Designing a nanobody against a polymerase nucleotidyl transferase domain-containing protein

The target was a polymerase nucleotidyl transferase domain-containing protein from Bacteria candidate phyla.

Target sequence: MDKNTIKQKIAENISALPHKEDVKSLSLFGSQLHGTATEGSDIDILVEFQPNAHVGFFKMSDILQFLENNTGKKVDLVPKDGLSKYFRDEVISEAEMIYERR

Starting nanobody, numbered sequentially along the chain: QVQLVESGGGLVQAGGSLRLSCAASGYISSTSAVGWYRQAPGKERELVAGIMRRSGITYYADSVKGRFTISRDNAKNTVYLQMNSLKPEDTAVYYCAAPVSSTREPGYWGQGTQVTVSS

Structure prediction before any mutation:
């Protein structure tokens, strides 16, 4: 499954995203973005939450399960503030937007 | 099919420690959050601790905060529950389960492991 298919599957079903009111954006990054993914590779998704959102274990789990169900693949869901300080700027600059709240 | 197998239960004196293990087998894309539930006699099953796969975000029930620690070894596809400062009220059958969600029961459960804490 290529990156454009992944983005399309998520975007087509975005209205059903759990806790959508807390989500500012979703973006694709990592190996799927650069064409180095194998069939067993996780899909790396960067999530940014609204500044006033309180997103803990249960909301993260719900969002993750939605993304895995819609893509049929394992997903690594990473909050923006959960990125390593050593590669955070690179990841953000290279990530490709799937969904952004306007 | 996903199989979850618990181990590490037993009899321990109050104040003691046990470490539970949950080994997962099979493809578990739908099990991104793994949890430990417990059921004491005459009580409903309750979520005690949970952990997200890669993010490492954890959950603890108030009754176990500071005493229990959940962790995961991704290479072994295993989740652990370190239980310290055990109390008689921790006596229960402990189940590993996945996926943990806010609205649905987990689809996969282990068979359970008995933990008995004597006073």
């Amino acid at each position: 499954m290529d990156k454009n298919t992944i983005k399309q599957k998520i975007a087509e079903n975005i209205s059903a995203l759990p806790h959508k009111e807390d989500v500012k954006s979703l973006s694709l990054f990592g190996s799927q973005l650069h064409g180095t993914a194998t069939e067993g590779s996780d899909i790396d998704i960067l999530v940014e939450f609204q500044p006033n959102a309180h997103v803990g274990f249960f909301k993260m789990s719900d969002i993750l399960q939605f993304l895995e169900n819609n893509t049929g693949k394992k997903v690594d869901l990473v909050p923006k503030d959960g990125l390593s300080k050593y590669f955070r700027d690179e990841v953000i600059s290279e990530a490709e937007m799937i969904y952004e709240r306007r | 099919q996903v199989q979850l197998v618990e181990s590490g239960g037993g009899l321990v004196q109050a104040g003691g420690s046990l470490r539970l293990s949950c080994a997962a087998s099979g493809y578990i894309s739908s099990t991104s959050a793994v949890g430990w539930y417990r059921q004491a006699p005459g009580k409903e099953r309750e979520l005690v601790a949970g952990i997200m796969r890669r993010s490492g975000i954890t959950y603890y029930a108030d009754s176990v905060k500071g005493r229990f620690t959940i962790s995961r070894d991704n290479a072994k596809n295993t989740v652990y529950l370190q239980m310290n400062s055990l109390k008689p009220e921790d006596t229960a059958v402990y189940y590993c389960a996945a996926p943990v969600s806010s609205t649905r029961e987990p689809g996969y459960w282990g068979q359970g492991t008995q933990v008995t804490v004597s006073s």

Every structure and binding outcome here was computed, and none was measured.

Round 1. With M52F/R53K/R54L, all in CDR2, the nanobody was predicted to bind worse than its parent, the starting design. The binder's Met52 had rested against Phe57, Met60, Ser61 and Leu64 on a target helix, and its Arg54 had formed a salt bridge with the target's Asp42, while Arg53 had no stable partner. The variant could not be placed reliably on the target. Leucine cannot pair with a carboxylate, so the missing charge was a plausible cause.

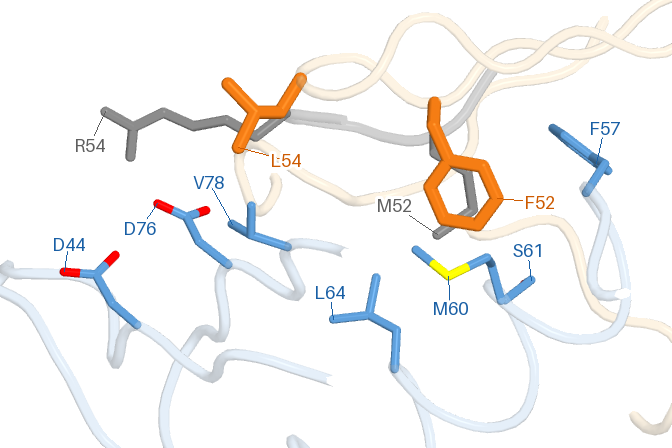
M52F and R54L near the target's Phe57, Met60, Leu64 and Asp76, with old side chains in gray, new ones in orange and target residues in blue. Here and below, any dashes link polar atoms that lie close in one sampled model; the text counts only contacts that most of the models share.

Round 2. M52F/I57W, again in CDR2, ranked far higher and became the parent. The binder's Phe52 kept the methionine's contacts and also reached the target's Leu77, while Trp57 kept the isoleucine's contacts with the target's Phe57 and Met60 and added Pro79. Nearby, the binder's Ser55 now lay against the target's Asp76 and hydrogen-bonded to the backbone of Leu77. Framework Leu47 gained contact with the target's Phe57, although the binder's Tyr59 left Phe58 and its Val100 lost a backbone hydrogen bond to Ser61. Together, the larger rings probably covered more of the hydrophobic surface between the target's helix and strand.

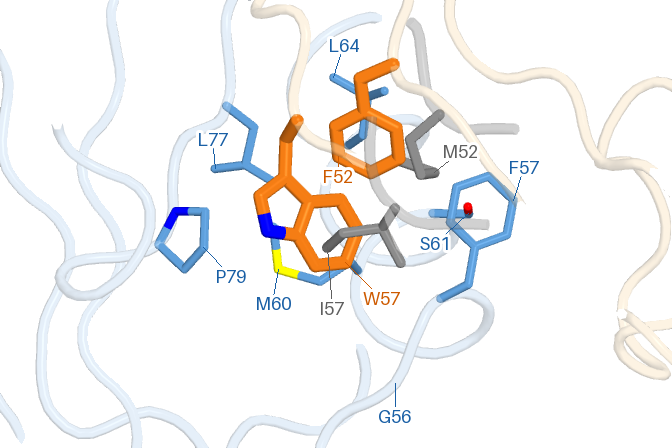
M52F and I57W among the target's Phe57, Met60, Leu64, Leu77 and Pro79.

Round 3. R54Y/P99Y/R104W gave much lower predicted affinity and was discarded. In the parent, the binder's Arg54 paired with the target's Asp42 and lay along Lys74, despite sharing that lysine's positive charge. In CDR3, Pro99 only grazed the target's Gln65, and Arg104 had no lasting contact. No convincing complex emerged, perhaps because tyrosine gave up the salt bridge or because the new rings reshaped CDR3.

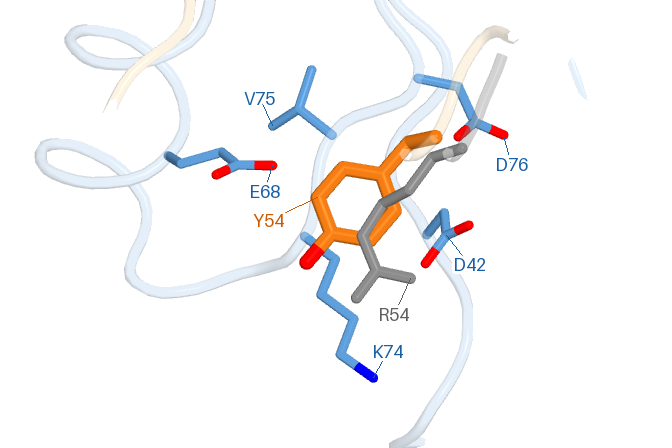
R54Y, overlaid on the parent's pose, near the target's Asp42 and Lys74.

Round 4. The S32W/R104Q variant was predicted to bind far worse, and the parent stayed. The binder's Ser32, in CDR1, had hydrogen-bonded to the target's Glu68, whereas Arg104 had no regular partner. The variant found no dependable binding position. Tryptophan may have been unable to stand in for the small hydroxyl, though the two substitutions were not separated.

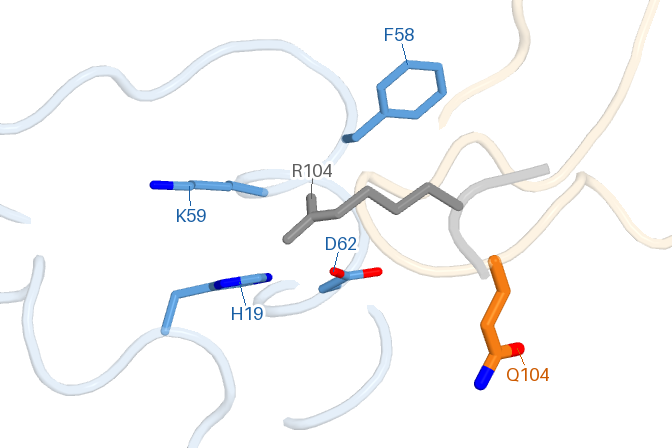
R104Q, overlaid on the parent's pose, near the target's Phe58, Lys59 and Asp62.

Round 5. V34I/W57Y ranked far below the parent and was dropped. The binder's Val34, in CDR1, had just brushed the target's Phe57, while Trp57 had spanned the target's Phe57, Met60 and Pro79. Both substitutions were conservative, yet the modelled complex became uncertain. Tyrosine's smaller, more polar ring may have covered that patch less well, or isoleucine may have disturbed the nanobody's own packing.

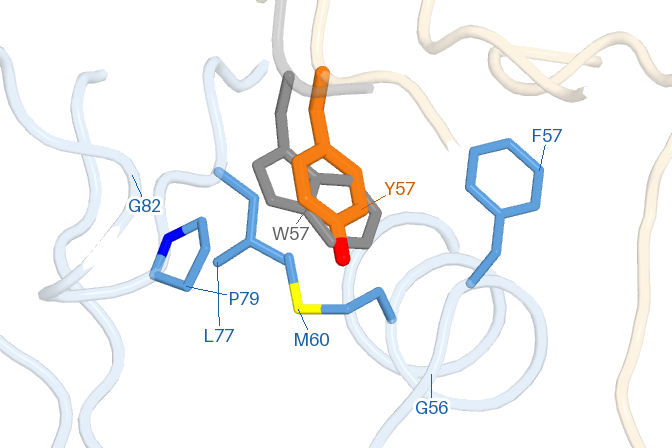
W57Y beside the target's Phe57, Met60 and Pro79.

Round 6. For G35R/G50E/R54T, predicted affinity fell sharply, leaving the parent in place. The binder's Gly35 in CDR1 and Gly50 in CDR2 had both lain at the edge of contact with the target's Phe57. Long, charged side chains there would probably crowd the ring, and threonine at binder position 54 could not form the salt bridge to the target's Asp42. No reliable pose was found.

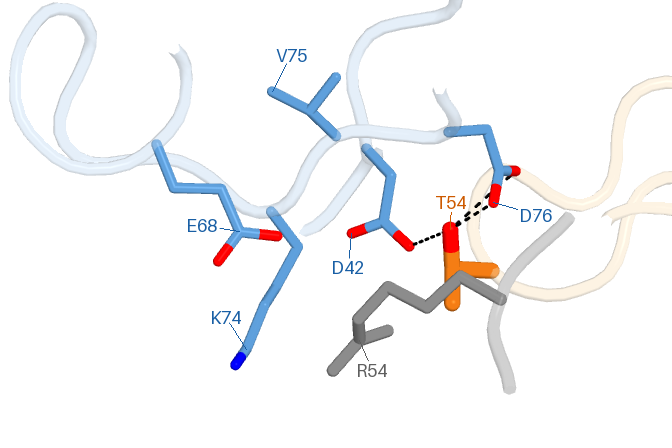
R54T near the target's Asp42, Lys74 and Asp76.

Round 7. I51G/R104Y was set aside after ranking much lower. The binder's Ile51, in CDR2, had made only marginal contact with the target's Phe57, and Arg104 had nothing stable, so contacts did not explain why the pose became uncertain. Position 51 usually faces into a nanobody's core, and glycine may have removed support from the loop.

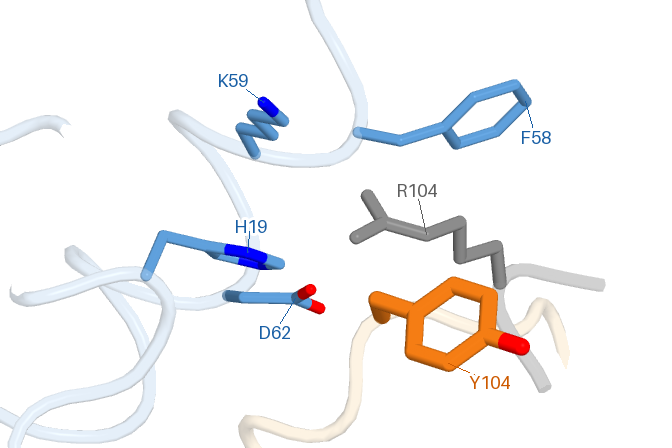
R104Y, overlaid on the parent's pose, near the target's Phe58, Lys59 and Asp62.

Round 8. R54L/R104P was predicted to bind much worse and was not kept. Leucine could not reproduce the salt bridge from the binder's Arg54 to the target's Asp42, and proline may have constrained CDR3 at a position with no steady contact to lose. As in round 1, a variant carrying Leu54 had no trustworthy placement, and this time binder positions 52 and 53 matched the parent.

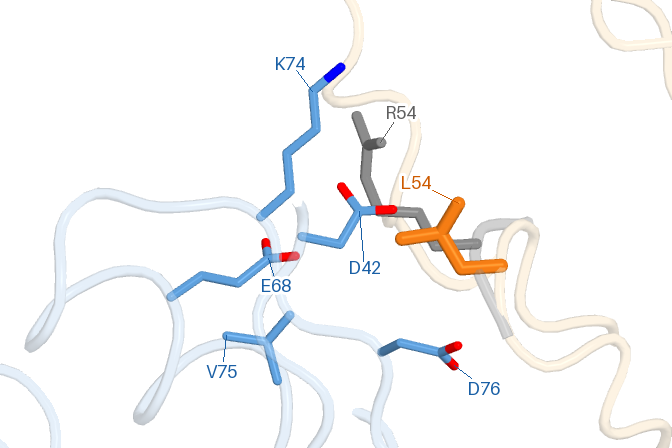
R54L near the target's Asp42, Glu68 and Lys74.

Round 9. Predicted affinity was far lower with G50D/S55R, which was rejected. The binder's Ser55 had sat against the target's Asp76 and hydrogen-bonded to the backbone of Leu77. Arginine might seem a good match for an aspartate, but this close approach to the strand probably needed a short side chain. Aspartate at binder position 50 also put a charge near the target's Phe57, and the variant settled into no clear pose.

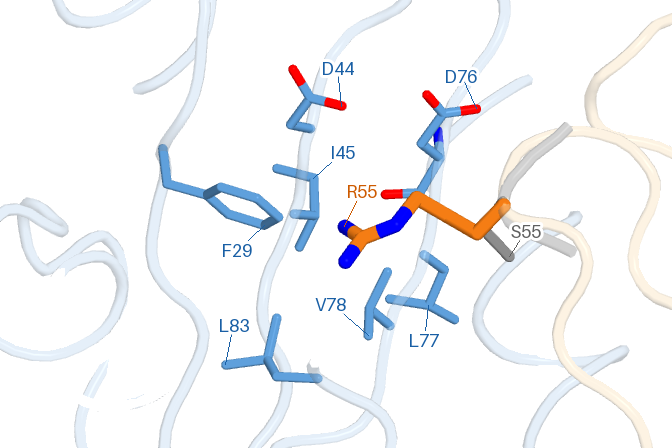
S55R, overlaid on the parent's pose, beside the target's Asp76, Leu77 and Val78.

Round 10. S32G/R54Q also ranked far lower, so the round 2 design remained the parent. Glycine removed the hydroxyl with which the binder's Ser32 had met the target's Glu68. Glutamine kept some of Arg54's length and polarity but lacked the charge that suited the target's Asp42. Either loss could have explained the absence of a reliable complex.

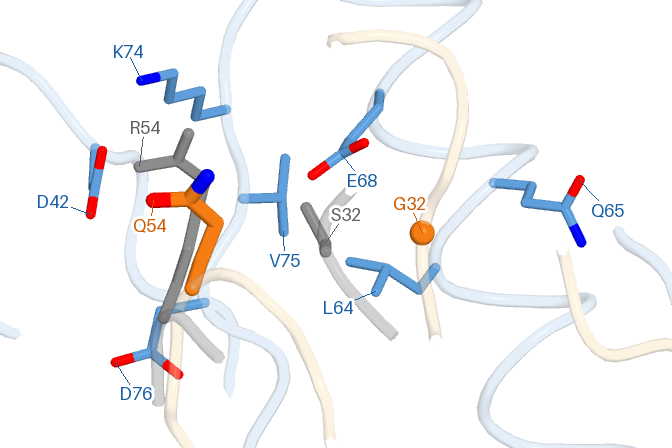
S32G and R54Q near the target's Asp42, Leu64, Glu68 and Lys74.

Round 11. I28T/S102G/E105R was predicted to bind better and became the new parent. None of the replaced residues had held a steady contact, and neither did the new Thr28 in CDR1 or Arg105 in CDR3. The binder's Gly102, however, made a backbone hydrogen bond to the target's Asp62, and Pro99 came to rest on the target's Phe57. Glycine may have let CDR3 bend toward the helix, and the charge reversal may have suited the acidic Asp62, but no substitution could be credited individually.

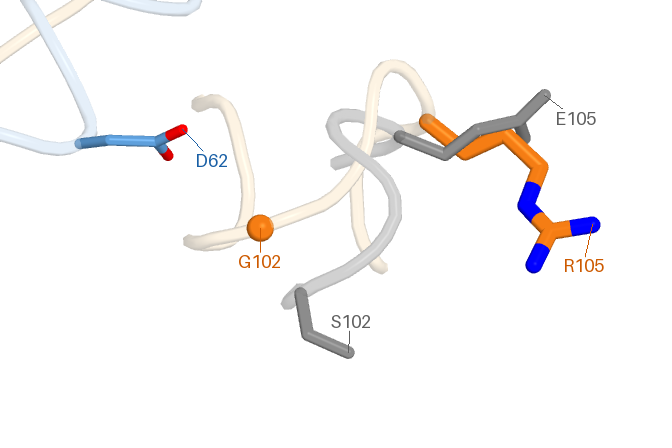
S102G and E105R with the target's Asp62.

Round 12. S30L/V34A/G50Y ranked far beneath this parent and went no further. The binder's Ser30, in CDR1, had no consistent partner, while Val34 and Gly50 only skimmed the target's Phe57. The pose became unreliable, as it had with acidic residues at binder position 50. Since tyrosine is uncharged, bulk there was a possible common cause.

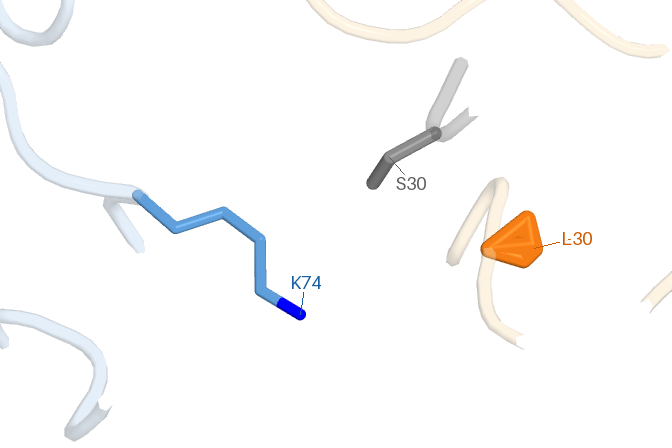
S30L near the target's Lys74.

Round 13. With R54S/S101R, predicted affinity was much lower, and the parent was retained. The binder's Ser101, in CDR3, had nestled against the target's Gln65 and hydrogen-bonded to it through both backbone and side chain. Arginine may have been too long for that arrangement, while serine at binder position 54 gave up the salt bridge to the target's Asp42. The variant could not be docked with confidence.

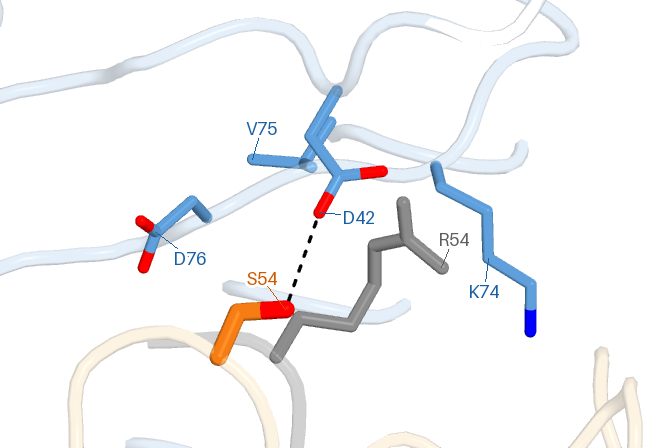
R54S near the target's Asp42 and Lys74.

Round 14. Y59Q/S101G was predicted to bind worse and was not adopted. This variant did keep a defined pose. Like the tyrosine before it, the binder's Gln59 in CDR2 lay against the target's Gly56 and Phe57, and it added a hydrogen bond to the latter's backbone. But Gly101 lost the hydrogen bonds to the target's Gln65, only grazing that residue and Asp62, and the binder's Ser32 left the target's Leu64. These losses apparently outweighed the new bond.

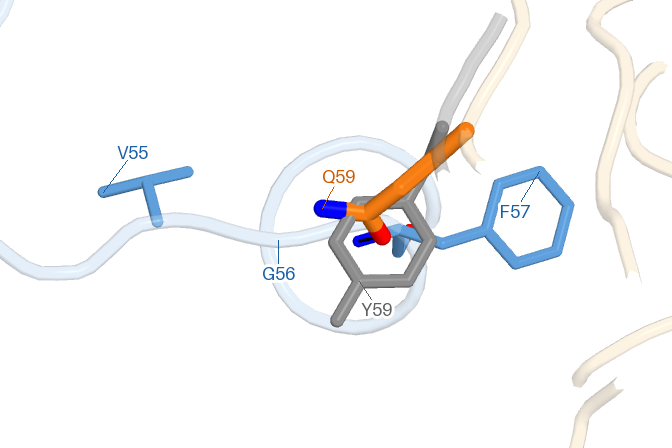
Y59Q beside the target's Val55, Gly56 and Phe57.

Round 15. F52W/Y59F ranked much lower and was abandoned. The binder's Phe52 had fitted among the target's Phe57, Met60, Ser61, Leu64 and Leu77, and its Tyr59 had covered the target's Gly56 and Phe57. Both positions stayed aromatic, yet no credible pose remained. Tryptophan may have overfilled the site at position 52, although the loss of the tyrosine hydroxyl could also have mattered.

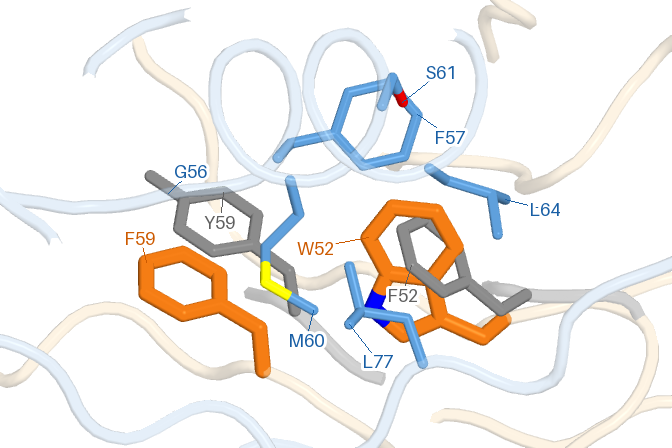
F52W and Y59F among the target's Gly56, Phe57, Met60, Leu64 and Leu77.

Round 16. G35P/S55D was predicted to bind far worse, and the parent stood. Aspartate put a negative charge where the binder's Ser55 had touched the target's Asp76 and bonded to the backbone of Leu77. Proline at binder position 35, near the target's Phe57, could also have distorted the nanobody's fold. The placement was uncertain, as with Arg55, which suggested that a small, neutral residue suited position 55 better than either charge.

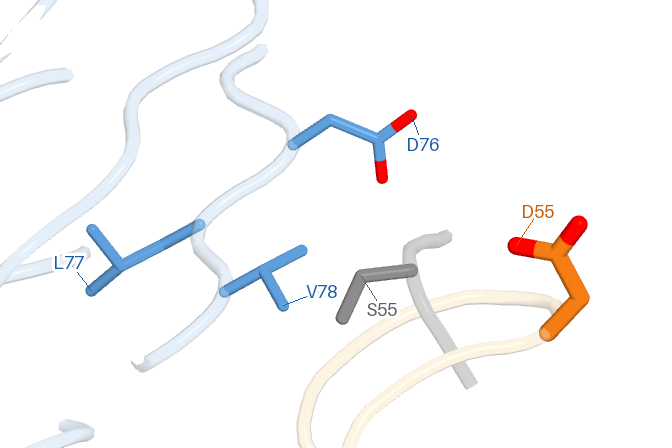
S55D, overlaid on the parent's pose, beside the target's Asp76, Leu77 and Val78.

Round 17. S30G/G50I lowered predicted affinity greatly and was not carried forward. The binder's Ser30 had no stable contact to lose, while Gly50 lay just within reach of the target's Phe57. Acidic, aromatic and now aliphatic residues at binder position 50 had all accompanied the loss of a clear pose, suggesting that the target's ring needed the space glycine left.

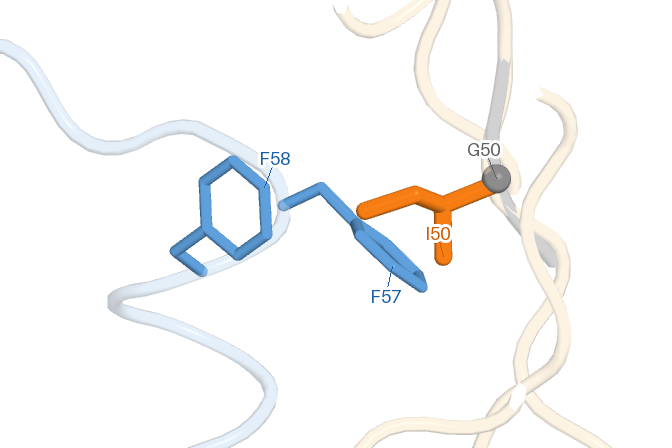
G50I, overlaid on the parent's pose, near the target's Phe57 and Phe58.

Round 18. T103Q/R104S, in CDR3, ranked higher and replaced the parent. The binder's Arg104 had by now been leaning on the target's Phe58, whereas Ser104 lay against Ser61, Asp62 and Gln65 and hydrogen-bonded to Asp62. The binder's Arg105 then engaged the target, packing against Phe58, hydrogen-bonding to its backbone and forming a salt bridge with Asp62. Binder position 103 stayed peripheral, brushing the target's Gln65 instead of Phe58. In CDR1, Ser32 lost the target's Leu64 and Glu68, and Ala33 lost Phe57. The pair probably let CDR3 settle differently on the helix, with gains that exceeded those losses.

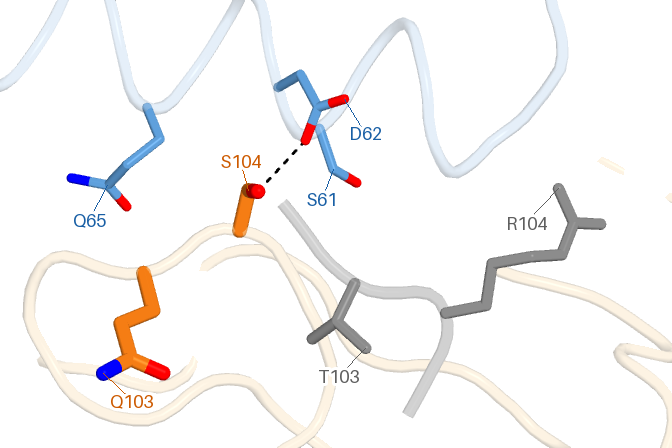
T103Q and R104S beside the target's Ser61, Asp62 and Gln65, with the old binder overlaid on the new pose.

The round 18 design was the best overall. It carried I28T/M52F/I57W/S102G/T103Q/R104S/E105R, ranked far higher than the start and had a confidently predicted interface.

Final sequence: QVQLVESGGGLVQAGGSLRLSCAASGYTSSTSAVGWYRQAPGKERELVAGIFRRSGWTYYADSVKGRFTISRDNAKNTVYLQMNSLKPEDTAVYYCAAPVSGQSRPGYWGQGTQVTVSS

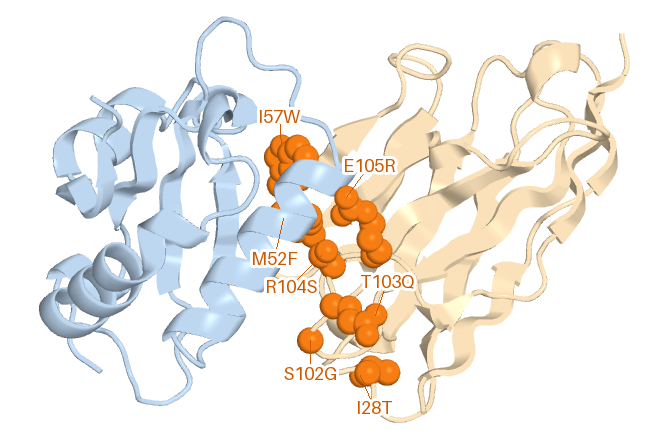
The final complex, with the target in pale blue, the binder in pale orange and the side chains that differ from the start as orange spheres.

For this target, the predictions favored hydrophobic cover over Phe57, Phe58 and Met60, extending to Leu64, Leu77 and Pro79. The binder supplied it through Phe52, Trp57 and Tyr59 in CDR2 and framework Tyr37 and Leu47. Around that patch, the favored design placed arginine at 54 for the target's Asp42, a small hydroxyl at 55 for the Leu77 backbone, and serine at 104 with arginine at 105 for Asp62.

The predictions disfavored replacing the binder's Arg54, adding side chains at Gly35 or Gly50, putting a charge at 55, and exchanging Phe52 for tryptophan or Trp57 for tyrosine. Because substitutions always came in combination, each of these preferences remained an inference.